The site on the transcriptional regulator YqjI posed a problem of mixed chemistry. Its helices presented leucine, methionine and aromatic side chains, interrupted by arginines and bordered by loop backbone. A binder had to cover the greasy surface while leaving the polar groups with partners or access to water.

Target sequence: MILGGRIGYFSRLRKGDSRLLVLEALKKRPMHGYEVAKEISQMFKGLYQPSPGAIYPTLQWLEDEGYVRTEAVDGRRVYTITGEGLDFLEERREKLARLMEMCNQMMDDERARLLIAGRKLAQTFFMLWSEGDEAKLREAVTVLEDARRKLAELMLR

The starting design was an 84-residue helical minibinder: GPPTLEEVFIEIVKTIAKTEEETKGESEETVKDKIADALEELFEKYKKNRRLGLLVLFIMYVVLPDLFPFLLPLFFEVLQLPPN

Predicted complex (target, then binder):
């Protein structure tokens, strides 16, 4: 049961699945780090966009374990999955395939876009809540009331 | 009776704010880990209510978008619960 009652479960999980996602991206072809991040984002319809701060430590770990090798090409690092990396991925690929299937079952493209827009709006709300002055808060209320009204009108059609 | 969406939203916001204050001066990764732990506790509290569980998961996605691949199975599970 993935909904266990153990505190710390989510913080421990953050580190494991990034490794498989990086290897799955590199299975397609050798890539620069930014291309790996872009490929992973496409796997999740843009809902998950790994940062450089997440990707490069993961690539370093994979290289240290022998699952990825690197070459300098024209002053930029190119990452290539190794045979050991392919074995590591294939032994664990069913877990990754289930994640991708769940994403596709839950999200058509429009639902994904709506969820992303909602996330960005919520992030901006929290910034205003914590740092906004009185004038900004009053203006934000007006904007949010108008947005809510327009969205509610969609549900009436 | 069960709490409203508004009451739980306020609880979530207060929990995040308290966690950030308690971890002031720590590394960004430590703060994220502690926020993840605090929100996990709230999820365990509300996970059997479809709307409240989805609210907690959505806020986890907002605050910790890195968690999305791990949140997917939980979204799927909560969506199997009867609506309201």
């Amino acid at each position: 049961m993935i909904l266990g009652g153990r505190i710390g479960y989510f913080s421990r999980l953050r580190k494991g699945d990034s490794r498989l996602l990086v290897l799955e991206a590199l299975k397609k072809r050798p890539m620069h780090g930014y291309e790996v991040a872009k490929e992973i984002s496409q796997m999740f319809k843009g809902l998950y966009q790994p940062s450089p701060g997440a990707i490069y430590p993961t690539l370093q770990w994979l290289e240290d374990e022998g699952y990825v090798r690197t070459e300098a090409v024209d002053g930029r690092r190119v990452y290539t999955i190794t045979g050991e990396g392919l074995d590591f991925l294939e032994e664990r690929r069913e877990k990754l395939a289930r994640l991708m299937e769940m994403c596709n079952q839950m999200m058509d493209d429009e639902r994904a876009r709506l969820l992303i827009a909602g996330r960005k709006l919520a992030q901006t709300f929290f910034m205003l809540w914590s740092e906004g002055d009185e004038a900004k808060l009053r203006e934000a209320v007006t904007v949010l009331e108008d947005a809510r009204r327009k969205l509610a009108e969609l549900m009436l059609r | 009776g069960p709490p409203t969406l508004e009451e739980v939203f306020i609880e979530i916001v207060k929990t995040i704010a308290k966690t950030e204050e308690e971890t002031k001066g720590e590394s960004e990764e430590t703060v994220k880990d502690k926020i993840a732990d605090a929100l996990e506790e709230l999820f365990e509290k509300y996970k059997k209510n479809r709307r409240l569980g989805l609210l907690v998961l959505f806020i986890m996605y907002v605050v910790l978008p890195d968690l999305f691949p791990f949140l997917l199975p939980l979204f799927f599970e909560v969506l199997q619960l009867p609506p309201n």

All structures and binding effects described here came from computation, with no measurement behind them. Each mutant carried one swap in the binder and was compared with the parent sequence, meaning the best design up to that point.

## Mutant F70E

F70E left predicted binding about the same and was not kept. On binder helix 4, the phenylalanine had rested against target L13, R14 and D17. Glutamate touched target F10 and L13 and made a backbone hydrogen bond to target Y9. The aromatic ring therefore seemed dispensable.

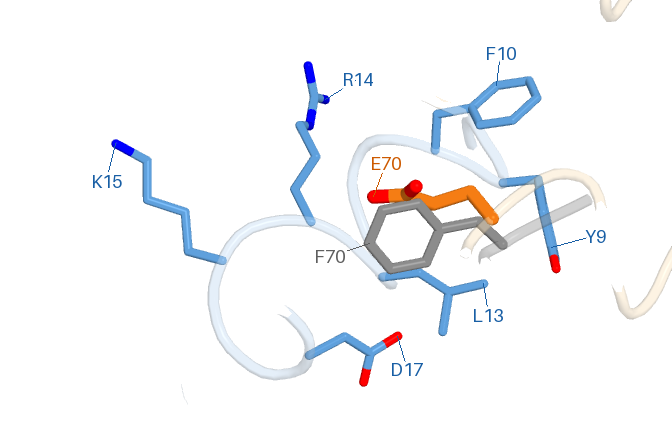
F70E is shown with the old side chain in gray, the new one in orange, and target Y9, F10, L13, R14, K15 and D17 in blue. In every panel, a dashed line is a polar contact in that particular model; the text counts only contacts that most of the models share.

## Mutant F70K

F70K also scored level with the parent sequence, which stayed in place. Lysine retained the contact with target L13 but formed no salt bridge to target D17. Neither charge offered an advantage over the ring.

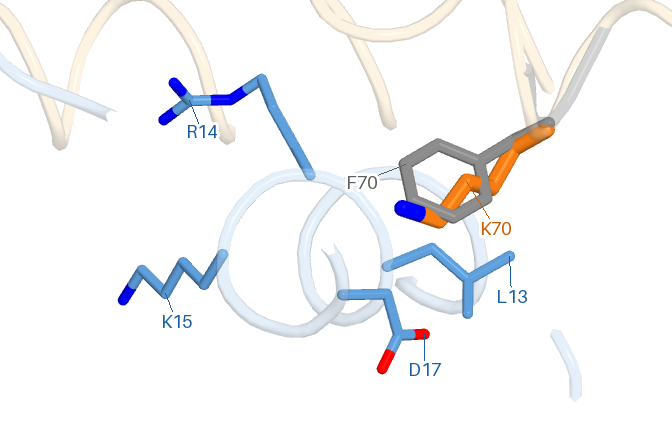
F70K is shown with target L13, R14, K15 and D17.

## Mutant E40I

With E40I, the modelled interaction held steady, and the swap was set aside. The helix 2 glutamate had hydrogen-bonded to the backbone of target G8 and Y9, whereas isoleucine simply leaned on target F10. New contacts elsewhere, including a salt bridge from binder E41 to target R6, may have offset the loss.

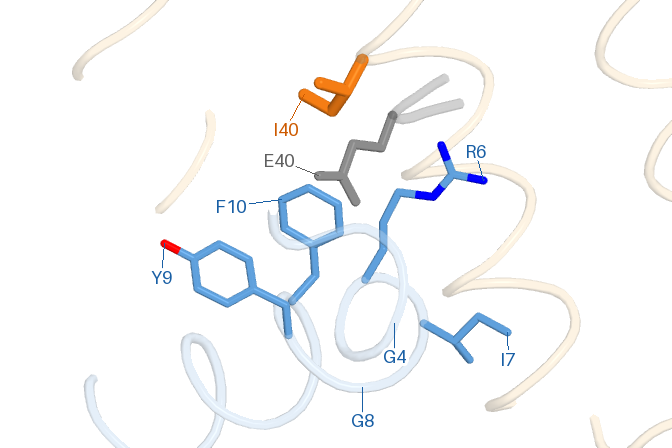
E40I is shown beside target R6, I7, G8, Y9 and F10.

## Mutant F70Q

F70Q was predicted to bind more tightly and became the parent sequence. Glutamine preserved the ring's contacts with target L13 and R14, added target F10, and hydrogen-bonded to target D17. A neutral amide can donate and accept hydrogen bonds without repelling either arginine or aspartate, which plausibly explained its advantage over phenylalanine, glutamate and lysine.

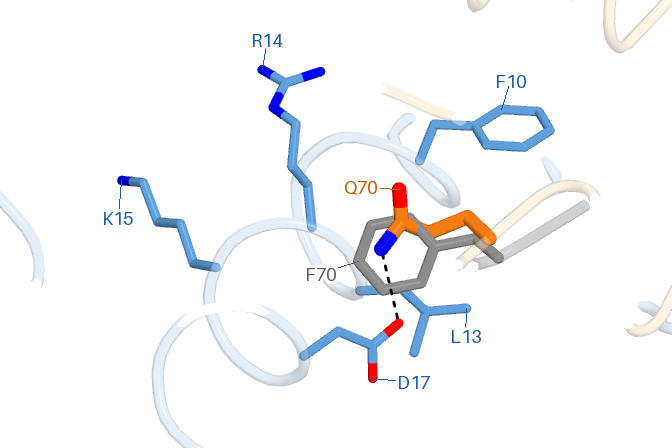
F70Q is shown among target F10, L13, R14, K15 and D17.

## Mutant E44P

E44P made no appreciable difference to predicted binding and was dropped. This helix 2 glutamate had only grazed target R6, and proline found no lasting partner. Proline often disrupts helices, but this peripheral position apparently tolerated it.

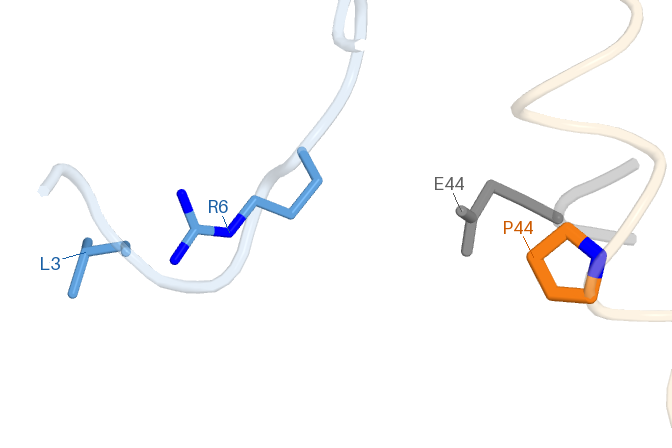
E44P is shown with target L3 and R6.

## Mutant I59Y

The modelled interaction got weaker with I59Y, so isoleucine stayed. On binder helix 3, tyrosine turned a glancing contact with target F126 into a full one, while binder F9 lost its hold on that same residue. The larger ring may have displaced a useful neighbour.

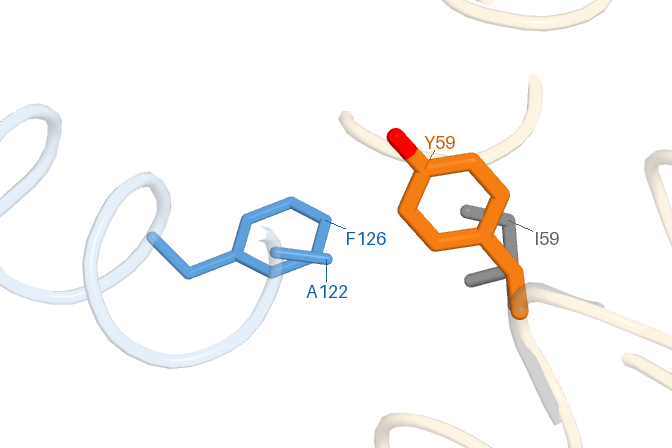
I59Y is shown with target A122 and F126.

## Mutant F75M

F75M scored above the parent sequence and was carried forward with F70Q. Both side chains lay against target M106 from binder helix 4, and no other contacts changed, so the contacts did not explain the gain. Flexible methionine may have fitted that surface more closely than a rigid ring.

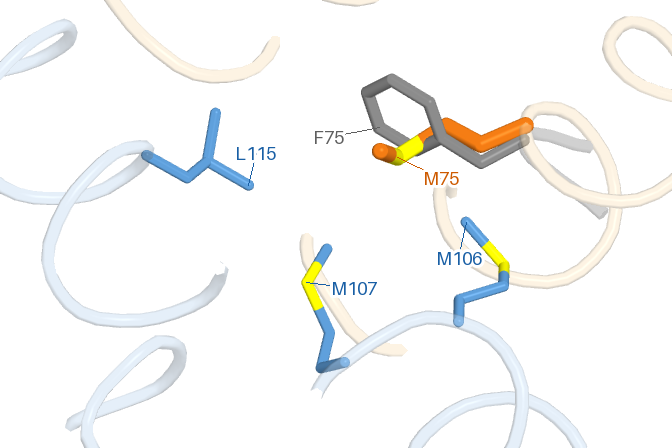
F75M is shown near target M106, M107 and L115.

## Mutant V62W

By the model, V62W was less likely to bind, and it was discarded. The helix 3 valine had nestled among target R119, A122, Q123 and F126, with a backbone hydrogen bond to Q123. Tryptophan gave up the last two residues and reached toward target G118 and L115, hydrogen-bonding to the latter's backbone. Binder F58 meanwhile lost target G118, suggesting that the bulky indole crowded it.

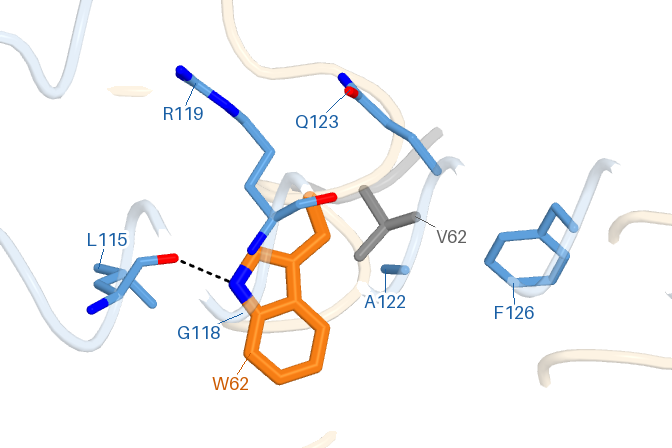
V62W is shown with target L115, G118, R119, A122, Q123 and F126.

## Mutant L71A

L71A was predicted to bind more weakly and was not adopted. Leucine on binder helix 4 had pressed against target F10, which alanine could scarcely reach. Neighbouring binder Q70 also lost its contact with target R14 and its hydrogen bond to target D17. The leucine probably both covered the ring and steadied its neighbour.

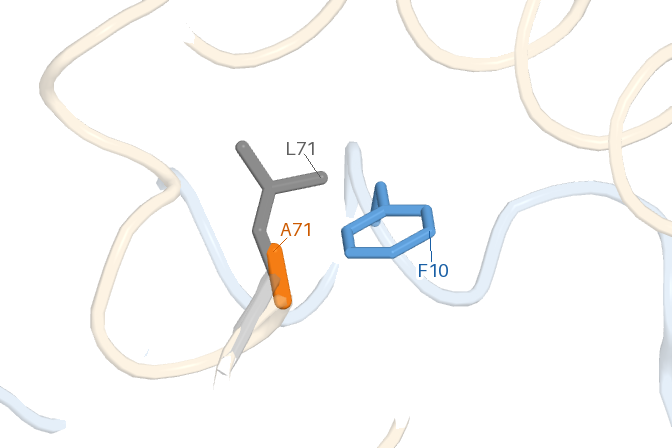
L71A is shown with target F10.

## Mutant L79E

L79E strengthened the modelled interaction and joined F70Q/F75M in the parent sequence. Leucine and glutamate alike only brushed target M106, so direct contact offered no explanation. Elsewhere, binder F9 gained target F125 and binder I59 gained target F126, while some contacts of binder D37 and Q70 disappeared. A charged residue may have suited this edge of helix 4 by allowing the binder to settle differently.

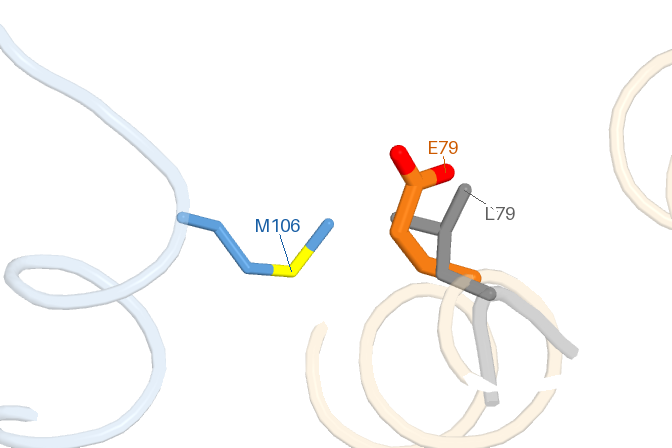
L79E is shown with target M106.

## Mutant D33E

D33E scored about the same as the parent sequence and was left out. Aspartate on binder helix 2 had touched target S11 and formed a salt bridge with target R14. Glutamate held neither, and binder E29 lost its own bridge to R14. These ion pairs seemed to contribute little, perhaps because water competed for them.

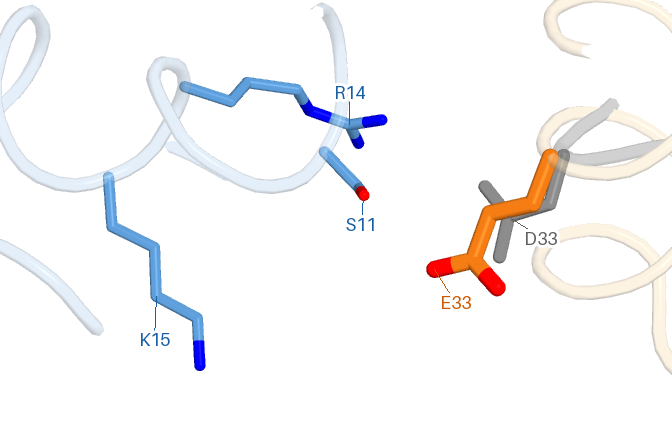
D33E is shown beside target S11, R14 and K15.

## Mutant M75Y

M75Y scored far below the parent sequence, and methionine was retained. Tyrosine still met target M106, but nearby contacts shifted, with target L99 passing from binder P73 to binder P69. Those changes did not readily account for so large a drop. Since phenylalanine had also ranked below methionine, a rigid ring probably fitted poorly here, and the hydroxyl may have added a desolvation cost.

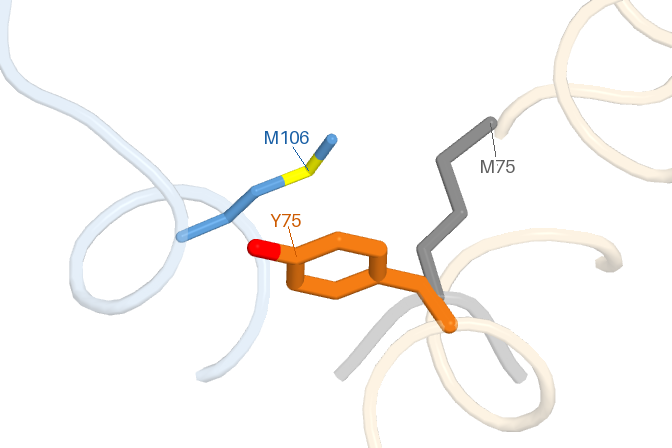
M75Y is shown with target M106.

## Mutant P73F

Predicted binding weakened with P73F, which was not kept. Both residues contacted target L99 and M102 from binder helix 4, so the larger ring gained no partner, while binder F76 lost target Q105. Proline's compact shape or constrained backbone may have helped to position this stretch.

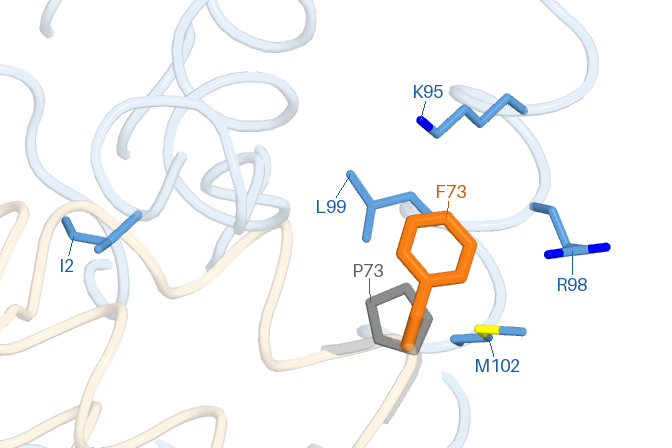
P73F is shown with target I2, K95, R98, L99 and M102.

## Mutant F58H

F58H was far less likely to bind, by the model, and was rejected. Phenylalanine on binder helix 3 had covered target L115, G118, R119 and A122, where the small glycine and alanine left room for a ring. Histidine made only faint contact with target L115, and binder F9 and I59 both lost target F126. The smaller, more polar ring apparently could not anchor this hydrophobic patch.

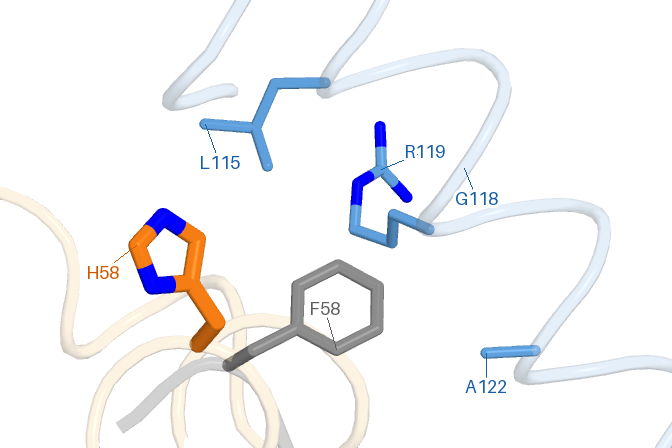
F58H is shown against target L115, G118, R119 and A122.

## Mutant P69N

The modelled interaction became much weaker with P69N, so proline remained. Near the start of binder helix 4, it had sat against target F44 and Y48, whereas asparagine kept only Y48. Placing a polar amide beside these aromatic rings, and relaxing the backbone, could both have been costly.

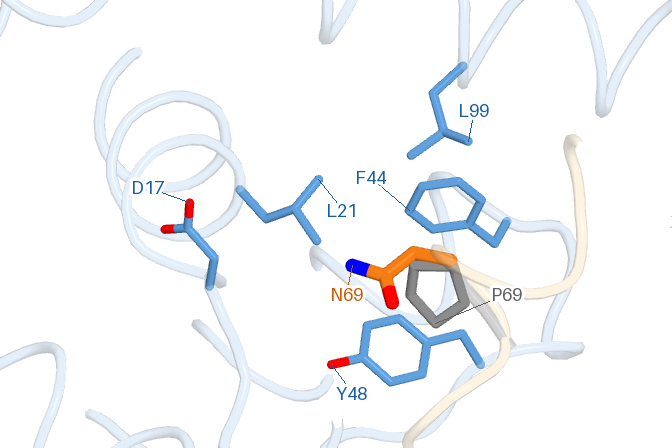
P69N is shown among target D17, L21, F44, Y48 and L99.

## Mutant D33W

D33W left predicted binding essentially unchanged, and the parent sequence stood. Tryptophan traded the salt bridge to target R14 for packing across target F10, S11 and R14, while binder L67 lost its contact with that arginine. Together with D33E, this suggested a permissive position.

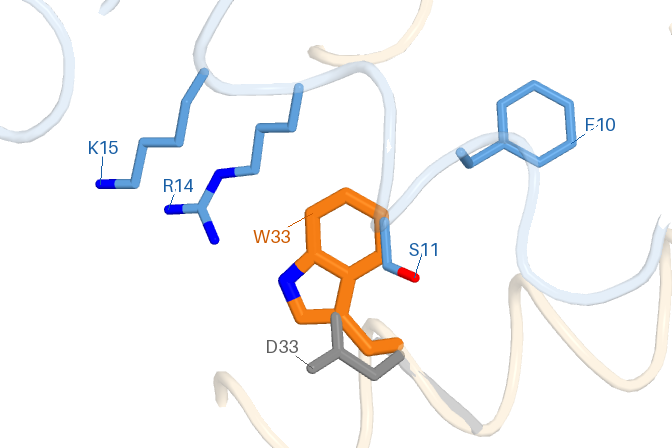
D33W is shown with target F10, S11, R14 and K15.

## The overall best design

The highest-ranked variant was F70Q/F75M/L79E. It scored far above the starting design, and its interface was predicted with confidence.

Final sequence: GPPTLEEVFIEIVKTIAKTEEETKGESEETVKDKIADALEELFEKYKKNRRLGLLVLFIMYVVLPDLFPQLLPLMFEVEQLPPN

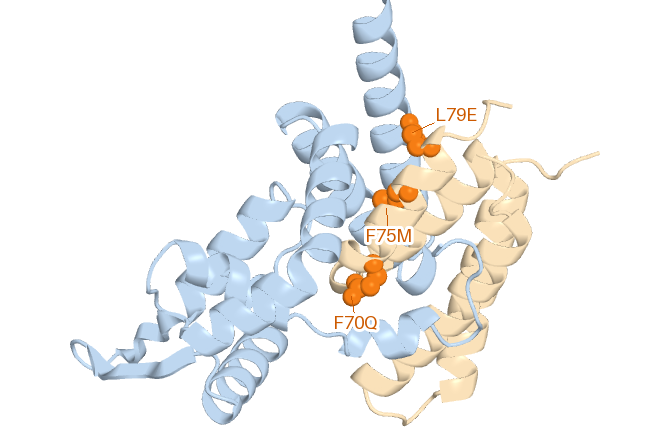
The whole final complex is shown with the target in pale blue, the binder in pale orange, and the F70Q/F75M/L79E side chains as orange spheres.

## What the target wanted

The predictions favored closely fitted nonpolar side chains on binder helices 3 and 4. On helix 3, that meant phenylalanine at 58 against the target's L115 to A122 patch, with modestly sized isoleucine at 59 and valine at 62. On helix 4, it meant proline at 69 against target F44 and Y48, leucine at 71 against target F10, proline at 73 against target L99 and M102, and flexible methionine at 75 against target M106. Binder Y61, F68, L72 and F76 also contacted the target broadly, although no swap tested them.

Among polar residues, the predictions favored neutral glutamine at binder position 70, near the target's mixed charges, and glutamate at the peripheral position 79. Binder positions 33, 40 and 44 tolerated the swaps tried without benefiting from them. The changes to avoid were histidine at 58, asparagine at 69 and tyrosine at 75 above all, followed by large aromatic rings at 59, 62 or 73 and a shortened side chain at 71.